Designing a minibinder for cytochrome c from Betaproteobacteria

Target sequence: MKHTKLTPIYHSFMAFCTTLAFVATPAGAADPRQFAELKPAAQETLRQEMLDNLMALNAIISLLAGNQVKEAGEVAEKELGRSAMGKNASKSFEARPGPQMPREMHQLGISGHLAATEFAKAAASGDRDKALAELSAVIGSCVACHASYRTR

Starting binder, 83 residues: MSEDLTEEELFEGVEKVAESVIEKIKEEDPEELLAEIAEEIEEAGLEQLGIPIDEQVEGLKQLLEANPEPTLNQVQNAIADGV

The predicted pose of the binder on its target:
């Protein structure tokens, strides 16, 4: 079944406009965030890490909600803290997002990892209120980066 | 004495090591460079980032193999690769 018979001129115009928009698309003119140009393999590495980080945050919040505060701290240190840094060191440069991103963007990532270790230290006490007080810095680092930078 | 470095001190240490790489890269054998930088990383206390020193050096090695004339930014981010 052919769906394109309705308006050949309309489809040509739409295809032409789409082609011009694709070829002439401004480098994020409508988006105020700073573009971080990453090679495709590094974009995929970063995408997977962002998913892993969100999954870790979901696990941490679920554990805190169940009053499993020490366990939340253990997850945080393993998945988000200082212990989580350096995982990409053995990858080729093309697949490493850290060396390719702007310095300030990268430093926000490091700050988030350091903040997650402080959360883990607070959580080790078993005091949920102390742990929650440290969690805001972790989330703040995520927000600062996502509000300021884009990878496409 | 392994006192806790502040975040600012860690970032300053990374920059100092990266500046050393940029200065030395054009005149030294790669193996000698990496050995010297490993000592500078240790002296700066950069293991406190949570990345073992050998992984920080491996990160630098991988960068230099891909780009023999890296920017200061690339070197900093390769040594202290937190993402």
């Amino acid at each position: 079944m052919k769906h394109t018979k309705l308006t050949p001129i309309y489809h040509s115009f739409m295809a032409f406009c789409t082609t011009l928009a694709f070829v002439a698309t401004p480098a994020g003119a409508a988006d105020p965030r700073q573009f971080a140009e990453l090679k495709p393999a590094a974009q995929e590495t970063l995408r997977q890490e962002m998913l892993d980080n969100l999954m870790a945050l979901n696990a941490i919040i679920s554990l805190l909600a169940g009053n499993q505060v020490k366990e939340a701290g253990e997850v945080a240190e393993k998945e988000l803290g200082r212990s989580a840094m350096g995982k990409n060191a053995s990858k080729s440069f093309e697949a490493r997002p850290g060396p390719q991103m702007p310095r300030e963007m990268h430093q926000l990532g490091i700050s988030g990892h350091l903040a997650a270790t402080e959360f883990a230290k607070a959580a080790a006490s078993g005091d949920r209120d102390k742990a929650l007080a440290e969690l805001s810095a972790v989330i703040g680092s995520c927000v600062a980066c996502h509000a300021s930078y884009r990878t496409r | 004495m392994s006192e806790d470095l502040t975040e600012e001190e860690l970032f300053e240490g990374v920059e100092k090591v990266a500046e050393s790489v940029i200065e030395k890269i054009k005149e030294e054998d790669p193996e000698e460079l990496l050995a010297e930088i490993a000592e500078e990383i240790e002296e700066a206390g950069l293991e406190q980032l949570g990345i073992p020193i050998d992984e920080q050096v491996e990160g630098l090695k991988q960068l230099l193999e891909a780009n023999p004339e890296p920017t200061l930014n690339q070197v900093q981010n390769a040594i202290a690769d937190g993402v």

All structures and effects described here are computed predictions for the binding interface, not measurements.

Trial 1. Aspartate in place of Ala80, in the binder's final loop, is predicted to bind far better. Alanine offers only a backbone hydrogen bond to the target's His106. Aspartate forms a salt bridge with the target's Arg103, hydrogen-bonds to His106 and packs against Ile110. Binder Asn77 shifts a hydrogen bond from His106 to Arg103, and binder Glu15 gives up its salt bridge to that arginine. A short acidic side chain appears well suited to reaching both polar partners. This design becomes the template, the best so far, on which further mutations are made.

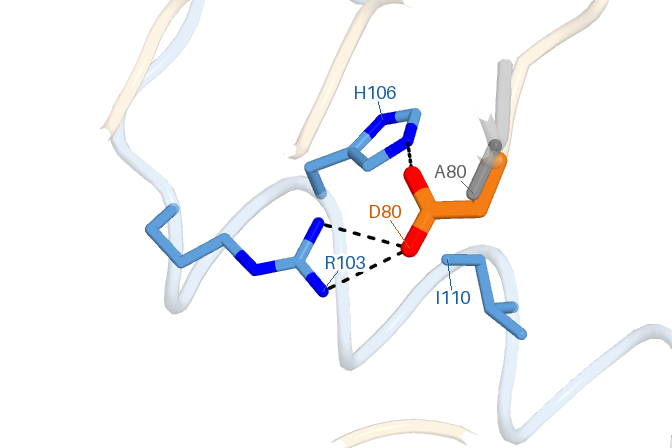
Aspartate in place of Ala80 near target Arg103, His106 and Ile110, with the old side chain gray, the new one orange and target residues blue. These views use one predicted model apiece and draw its polar contacts as dashes; the text follows the consensus of the predictions, so the two can differ.

Trial 2. Tyrosine in place of Ala78, in the binder's fourth helix, is computed to be unfavorable. Alanine only grazes the target's Pro99, whereas the ring lies against Phe93, Arg96 and Pro99. Binder Ala66, however, loses its packing on Phe93. The larger residue may disturb an existing fit, so added contact need not be a gain. Ala78 stays.

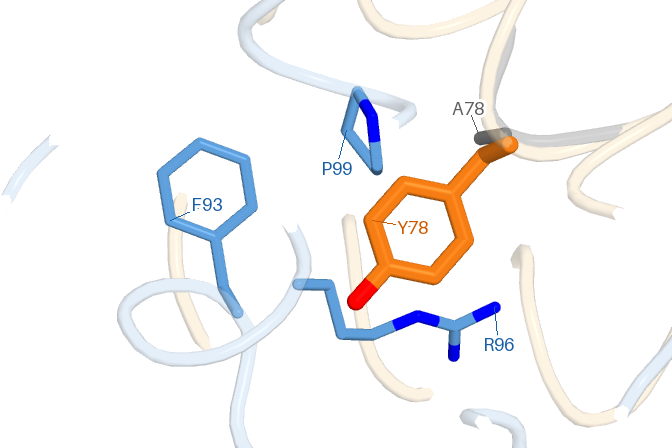
Tyrosine in place of Ala78, with target Phe93, Arg96 and Pro99.

Trial 3. With leucine in place of Glu7 and glutamine in place of Asp80, the binder is predicted to bind much worse. Leucine, in the first helix, still packs on the target's Ser111 and Leu114 but cannot keep the hydrogen bond to Ser111. Glutamine retains contact with the target's Ile110 while losing the Arg103 salt bridge and the His106 hydrogen bond. Both mutations remove polar interactions, and either could account for the decline. Neither is kept.

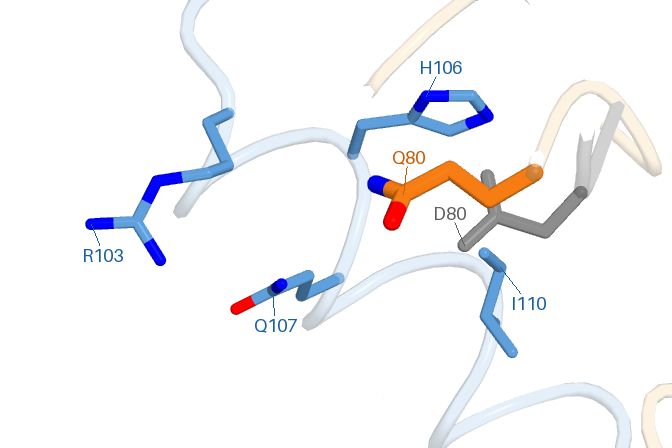
Glutamine in place of Asp80, with target Arg103, His106, Gln107 and Ile110.

Trial 4. Glutamine in place of Phe11, together with isoleucine in place of Leu49, is predicted to be harmful. The binder's first helix trades aromatic packing on the target's Gln107 and Ile110 for hydrogen bonds to Arg103 and Gln107, and nearby Glu7 loses its hold on the target's Ser111. Loop position 49 makes only slight contact with either side chain. Exposed hydrogen bonds compete with water and may not repay the lost packing, though the pair leaves the cause open. The template stands.

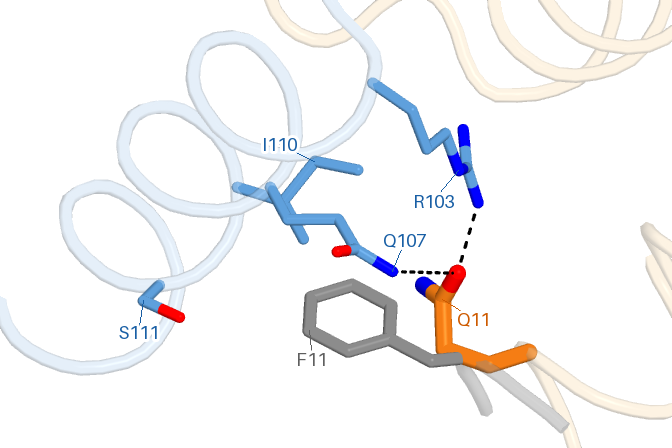
Glutamine in place of Phe11, with target Arg103, Gln107, Ile110 and Ser111.

Trial 5. Glutamate in place of Leu63 and serine in place of Asp80 are together computed to be strongly unfavorable. Glutamate, in the binder's third helix, still touches the target's Phe93, but sets a charge against a nonpolar ring. Serine only brushes the target's Met85, His106 and Ile110. The Arg103 salt bridge disappears, as does the hydrogen bond from binder Asn77 to that arginine. Both changes are plausible liabilities, and both are dropped.

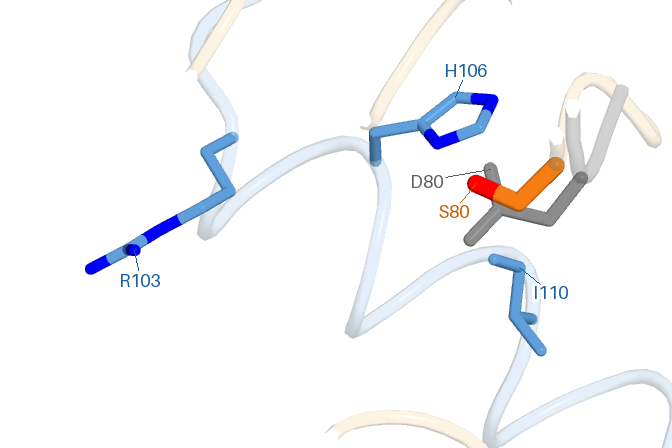
Serine in place of Asp80, with target Arg103, His106 and Ile110.

Trial 6. The binder with asparagine in place of Gly50 and asparagine in place of Gln74 is predicted to bind worse. Both original residues hardly meet the target. Asn50, in a loop, now packs on the target's Arg82 and hydrogen-bonds to its backbone, while Asn74, in the fourth helix, bonds to the backbone of the target's Pro99. These gains do not explain the result, and the template is unchanged.

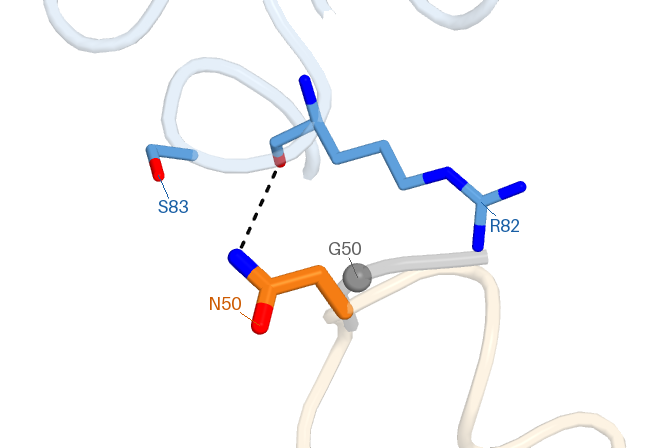
Asparagine in place of Gly50, with target Arg82 and Ser83.

Trial 7. Leucine in place of Asp80 is predicted to be very harmful. The complex can no longer be modelled with confidence, so there are no new contacts to interpret. Leucine resembles aspartate in shape, but its side chain can neither pair with the target's Arg103 nor hydrogen-bond to His106. This single mutation suggests that the position needs polar chemistry, most likely the negative charge also missing from alanine, glutamine and serine. Asp80 remains.

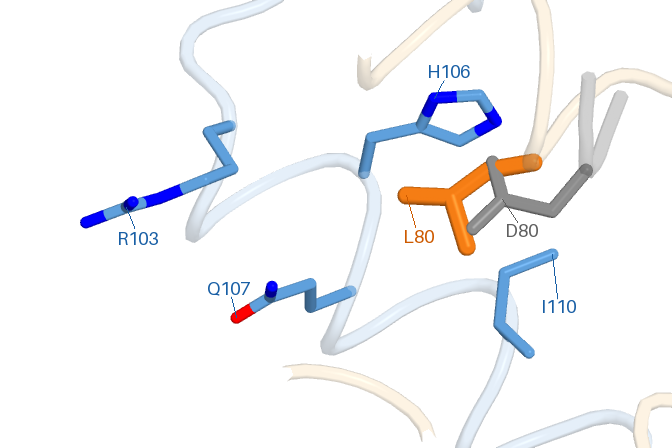
Leucine in place of Asp80, with target Arg103, His106, Gln107 and Ile110.

Trial 8. Histidine in place of Glu7, combined with arginine in place of Leu10, is computed to be highly unfavorable. Histidine loses the hydrogen bond and packing at the target's Ser111 and only skims Leu114. Binder Leu10 has little contact to lose, but its replacement brings a positive charge close to the target's Arg82. Lost contact and repulsion may both weaken the attachment of the first helix. The pair is discarded.

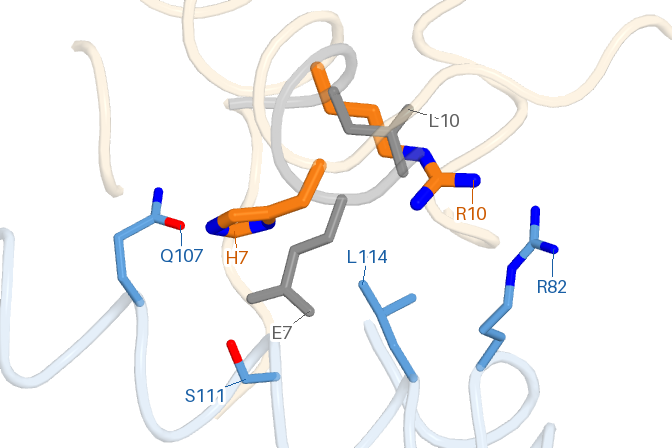
Histidine in place of Glu7 and arginine in place of Leu10, with target Arg82, Gln107, Ser111 and Leu114.

Trial 9. With leucine in place of Asn77, the design is predicted to bind far worse. In the template, this fourth-helix asparagine hydrogen-bonds to the backbone of the target's Gly98 and Met101, bonds to Arg103, and packs among Pro99, Arg103 and His106. The variant yields no reliable binding arrangement. An amide can both donate and accept hydrogen bonds, whereas leucine would probably leave these target groups covered and without partners. Asn77 is retained.

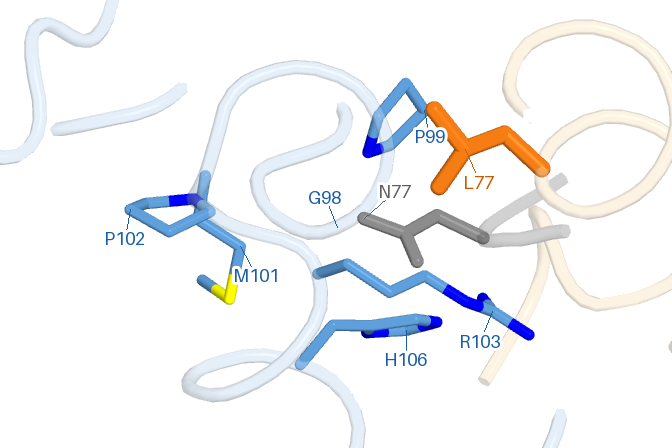
Leucine in place of Asn77, with target Gly98, Pro99, Met101, Pro102, Arg103 and His106.

Trial 10. Leucine in place of Ile51 and arginine in place of Leu63 are predicted to be severely harmful as a pair. In the template, loop residue Ile51 rests on the target's Met85, and Leu63 on the target's Phe93. The variant's placement is too uncertain to show what becomes of either contact. Putting a long, charged residue at a nonpolar contact is the more drastic change, but altered branching at position 51 could matter too. Neither carries forward.

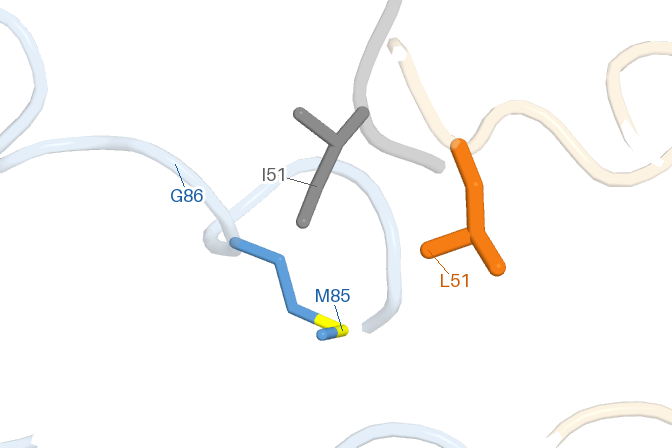
Leucine in place of Ile51, with the variant overlaid on the template's pose near target Met85 and Gly86.

Trial 11. A variant with glutamine in place of Leu49 and histidine in place of Gln76 is predicted to bind much worse. Gln49 gains a hydrogen bond to the target's Arg82, while His76, in the fourth helix, keeps little of the former packing on Arg103. Elsewhere, binder Phe11 comes away from the target's Gln107 and Ile110, and binder Ile51 from Met85. Binder Asp4 pairs with the target's Lys121 but also approaches the like-charged Glu118. The new polar contacts apparently fail to offset the lost packing, so the template holds.

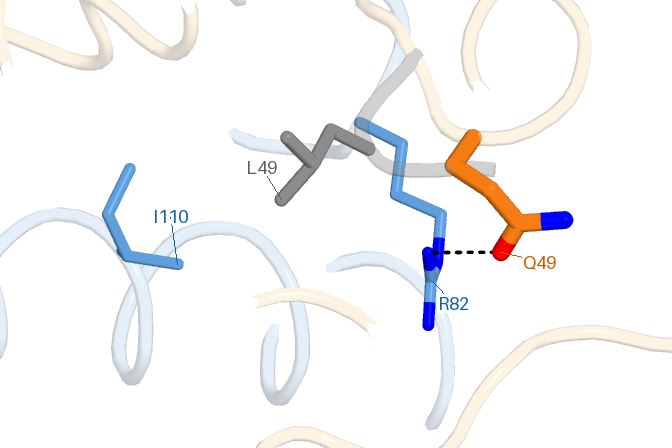
Glutamine in place of Leu49, with target Arg82 and Ile110.

Trial 12. Leucine in place of Asp81, in the binder's final loop, is computed to be strongly unfavorable. Aspartate makes only light contacts in the template. Leucine packs on the target's Arg96 and Pro99 and forms a backbone hydrogen bond with Gly86, while binder Ala66 leaves the target's Phe93. These contacts hardly explain so large a decline. Asp81 does form a salt bridge with Arg96 in the starting design, however, so its charge may matter. It stays.

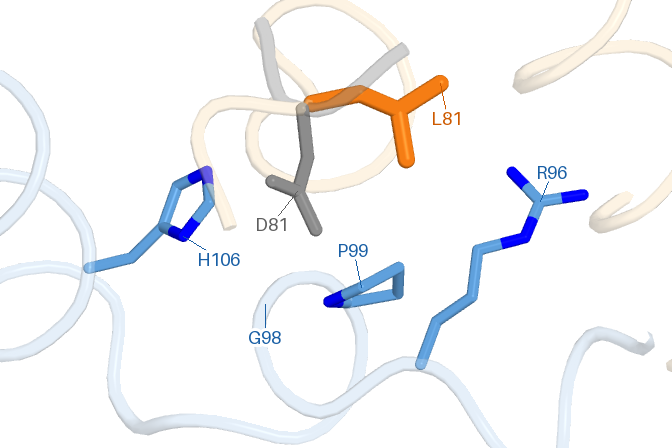
Leucine in place of Asp81, with target Arg96, Gly98, Pro99 and His106.

Trial 13. Methionine in place of Gln76 is predicted to be harmless, leaving binding about the same. Both side chains pack on the target's Arg103, and a few contacts elsewhere rearrange without net benefit. The position seems to accept a flexible, uncharged chain with or without an amide. With nothing gained, the template keeps Gln76.

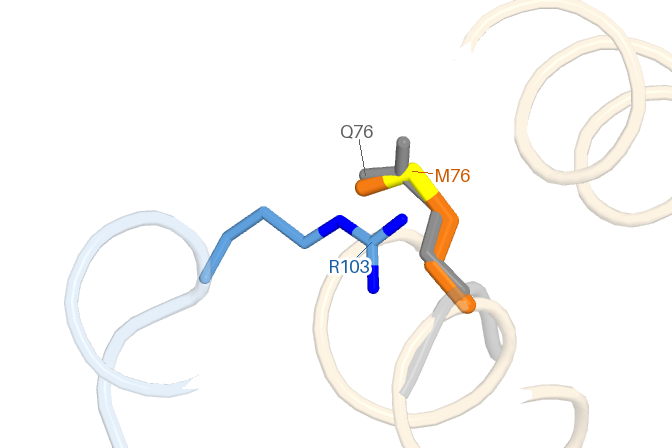
Methionine in place of Gln76, with target Arg103.

Trial 14. Isoleucine in place of Leu49, this time with lysine in place of Gln76, is predicted to bind worse. Isoleucine makes firmer contact with the target's Ile110. Lysine preserves the packing on the target's Arg103 but brings a like charge beside it. Given that neutral methionine is tolerated here, repulsion is a reasonable suspect, although Ile49 is never tested alone. Both mutations are set aside.

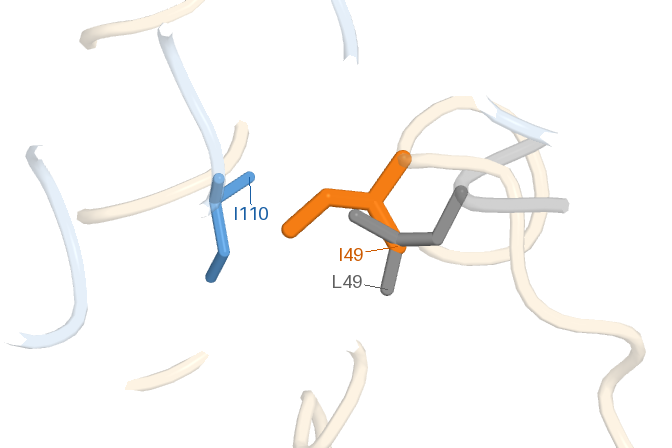
Isoleucine in place of Leu49, with target Ile110.

Trial 15. Glutamate in place of Gln62, along with glutamine in place of Val83, is predicted to be helpful. Position 62, in the third helix, gives up its hydrogen bond to the target's Arg96 and lies loosely beside the loop there. At the binder's tip, valine scarcely reaches the target's Asn88, whereas Gln83 bonds to it through its own backbone and packs on Pro97 and Met101. Binder Gly59 and Asp81 also regain backbone hydrogen bonds to the target's Arg96 and Gly86, respectively. A better seated tail or added negative charge near Arg96 could be responsible. Both mutations enter the template.

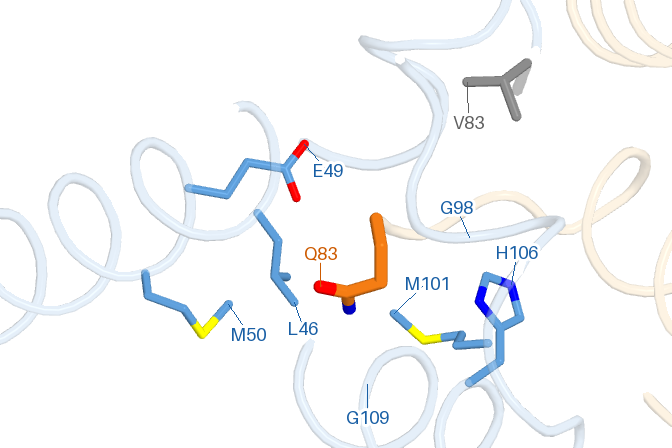
Glutamine in place of Val83, with the old binder overlaid on the new pose near target Leu46, Glu49, Met50, Gly98, Met101, His106 and Gly109.

Trial 16. On this template, leucine in place of Ala78 is predicted to be very harmful. Alanine sits lightly against the target's Arg96 and Pro99, and with leucine no dependable model of the complex emerges. Since tyrosine is also unfavorable here, the likely explanation is limited room between the fourth helix and the target. Alanine is kept.

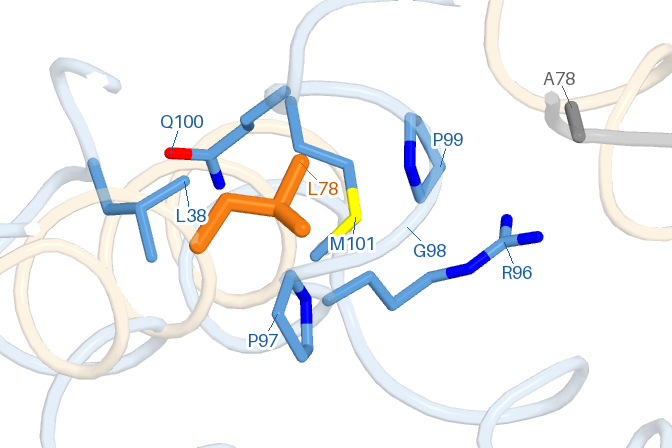
Leucine in place of Ala78, with the variant overlaid on the template's pose near target Leu38 and Arg96 through Met101.

Trial 17. Leucine in place of Phe11 and phenylalanine in place of Gln48 are jointly computed to be unfavorable. Leu11 still packs on the target's Gln107 but no longer on Ile110. Loop residue 48 keeps its backbone hydrogen bond to the target's Arg82 and adds packing there. Binder Asp4 and Leu10 also gain contacts, with the target's Lys121 and Leu114. As in trial 4, losing the ring's reach to Ile110 may be costly, though that mutation is not isolated. The template is unchanged.

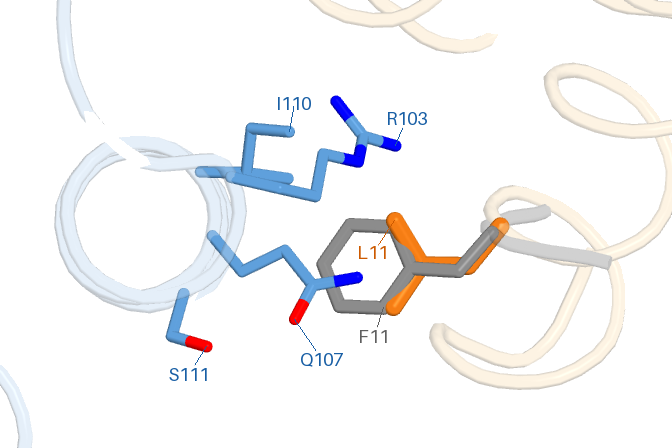
Leucine in place of Phe11, with target Arg103, Gln107, Ile110 and Ser111.

Trial 18. With arginine in place of Glu58 and lysine in place of Gly82, the binder is predicted to bind far worse. Glu58, in the third helix, only brushes the target's Ala89, while Gly82 makes a backbone hydrogen bond to the target's His113. Neither replacement finds a stable contact. The binder shifts, and its Gly59, Ala66 and Asn73 lose interactions with the target's Arg96, Phe93 and Met101, respectively. Positive charge facing an arginine-bearing surface, or bulk in the final loop, could be the cause. Neither mutation is adopted.

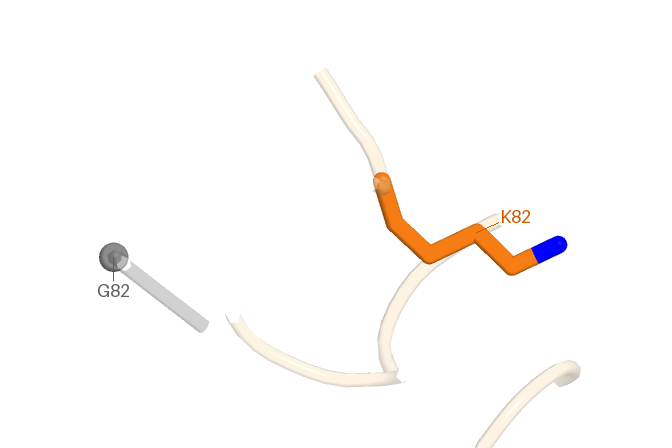
Lysine in place of Gly82, with the old binder overlaid on the new pose and no target residue close enough to draw.

The best design overall is the template from trial 15. It carries Glu62, Asp80 and Gln83 and is predicted to bind far better than the starting binder, with a confidently modelled interface.

Final sequence: MSEDLTEEELFEGVEKVAESVIEKIKEEDPEELLAEIAEEIEEAGLEQLGIPIDEQVEGLKELLEANPEPTLNQVQNAIDDGQ

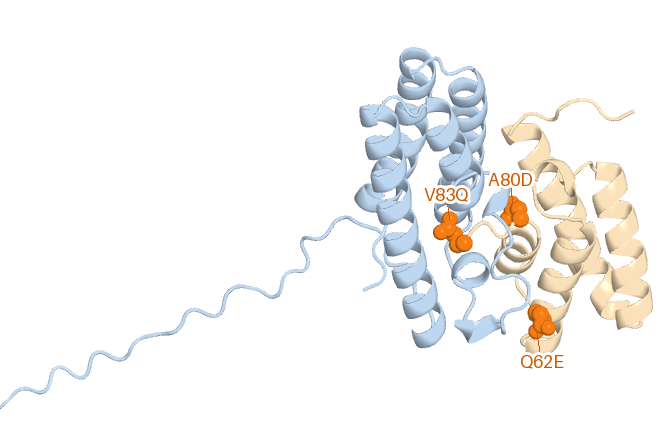
The final complex, with the target pale blue, the binder pale orange and side chains that differ from the start shown as orange spheres.

For this target, the predictions favor a polar core built from the binder's fourth helix and final loop. Single mutations give the firmest evidence: a short acid at position 80 for the target's Arg103 and His106, an amide at 77 for the backbone of Gly98 and Met101, aspartate at 81 near Arg96, and a small residue at 78. Position 76 accepts an uncharged, flexible chain, either glutamine or methionine.

Paired mutations give more tentative support to the surrounding binder positions. They favor Phe11 against the target's Gln107 and Ile110, Glu7 at Ser111, and nonpolar Ile51 and Leu63 against Met85 and Phe93. They also favor keeping Gly82 and adding Glu62 and Gln83 together.

The predictions argue against leucine at binder positions 77, 80 and 81 and against bulk at 78. Less certainly, they discourage positive charge near the target's arginines and trading established packing for peripheral hydrogen bonds.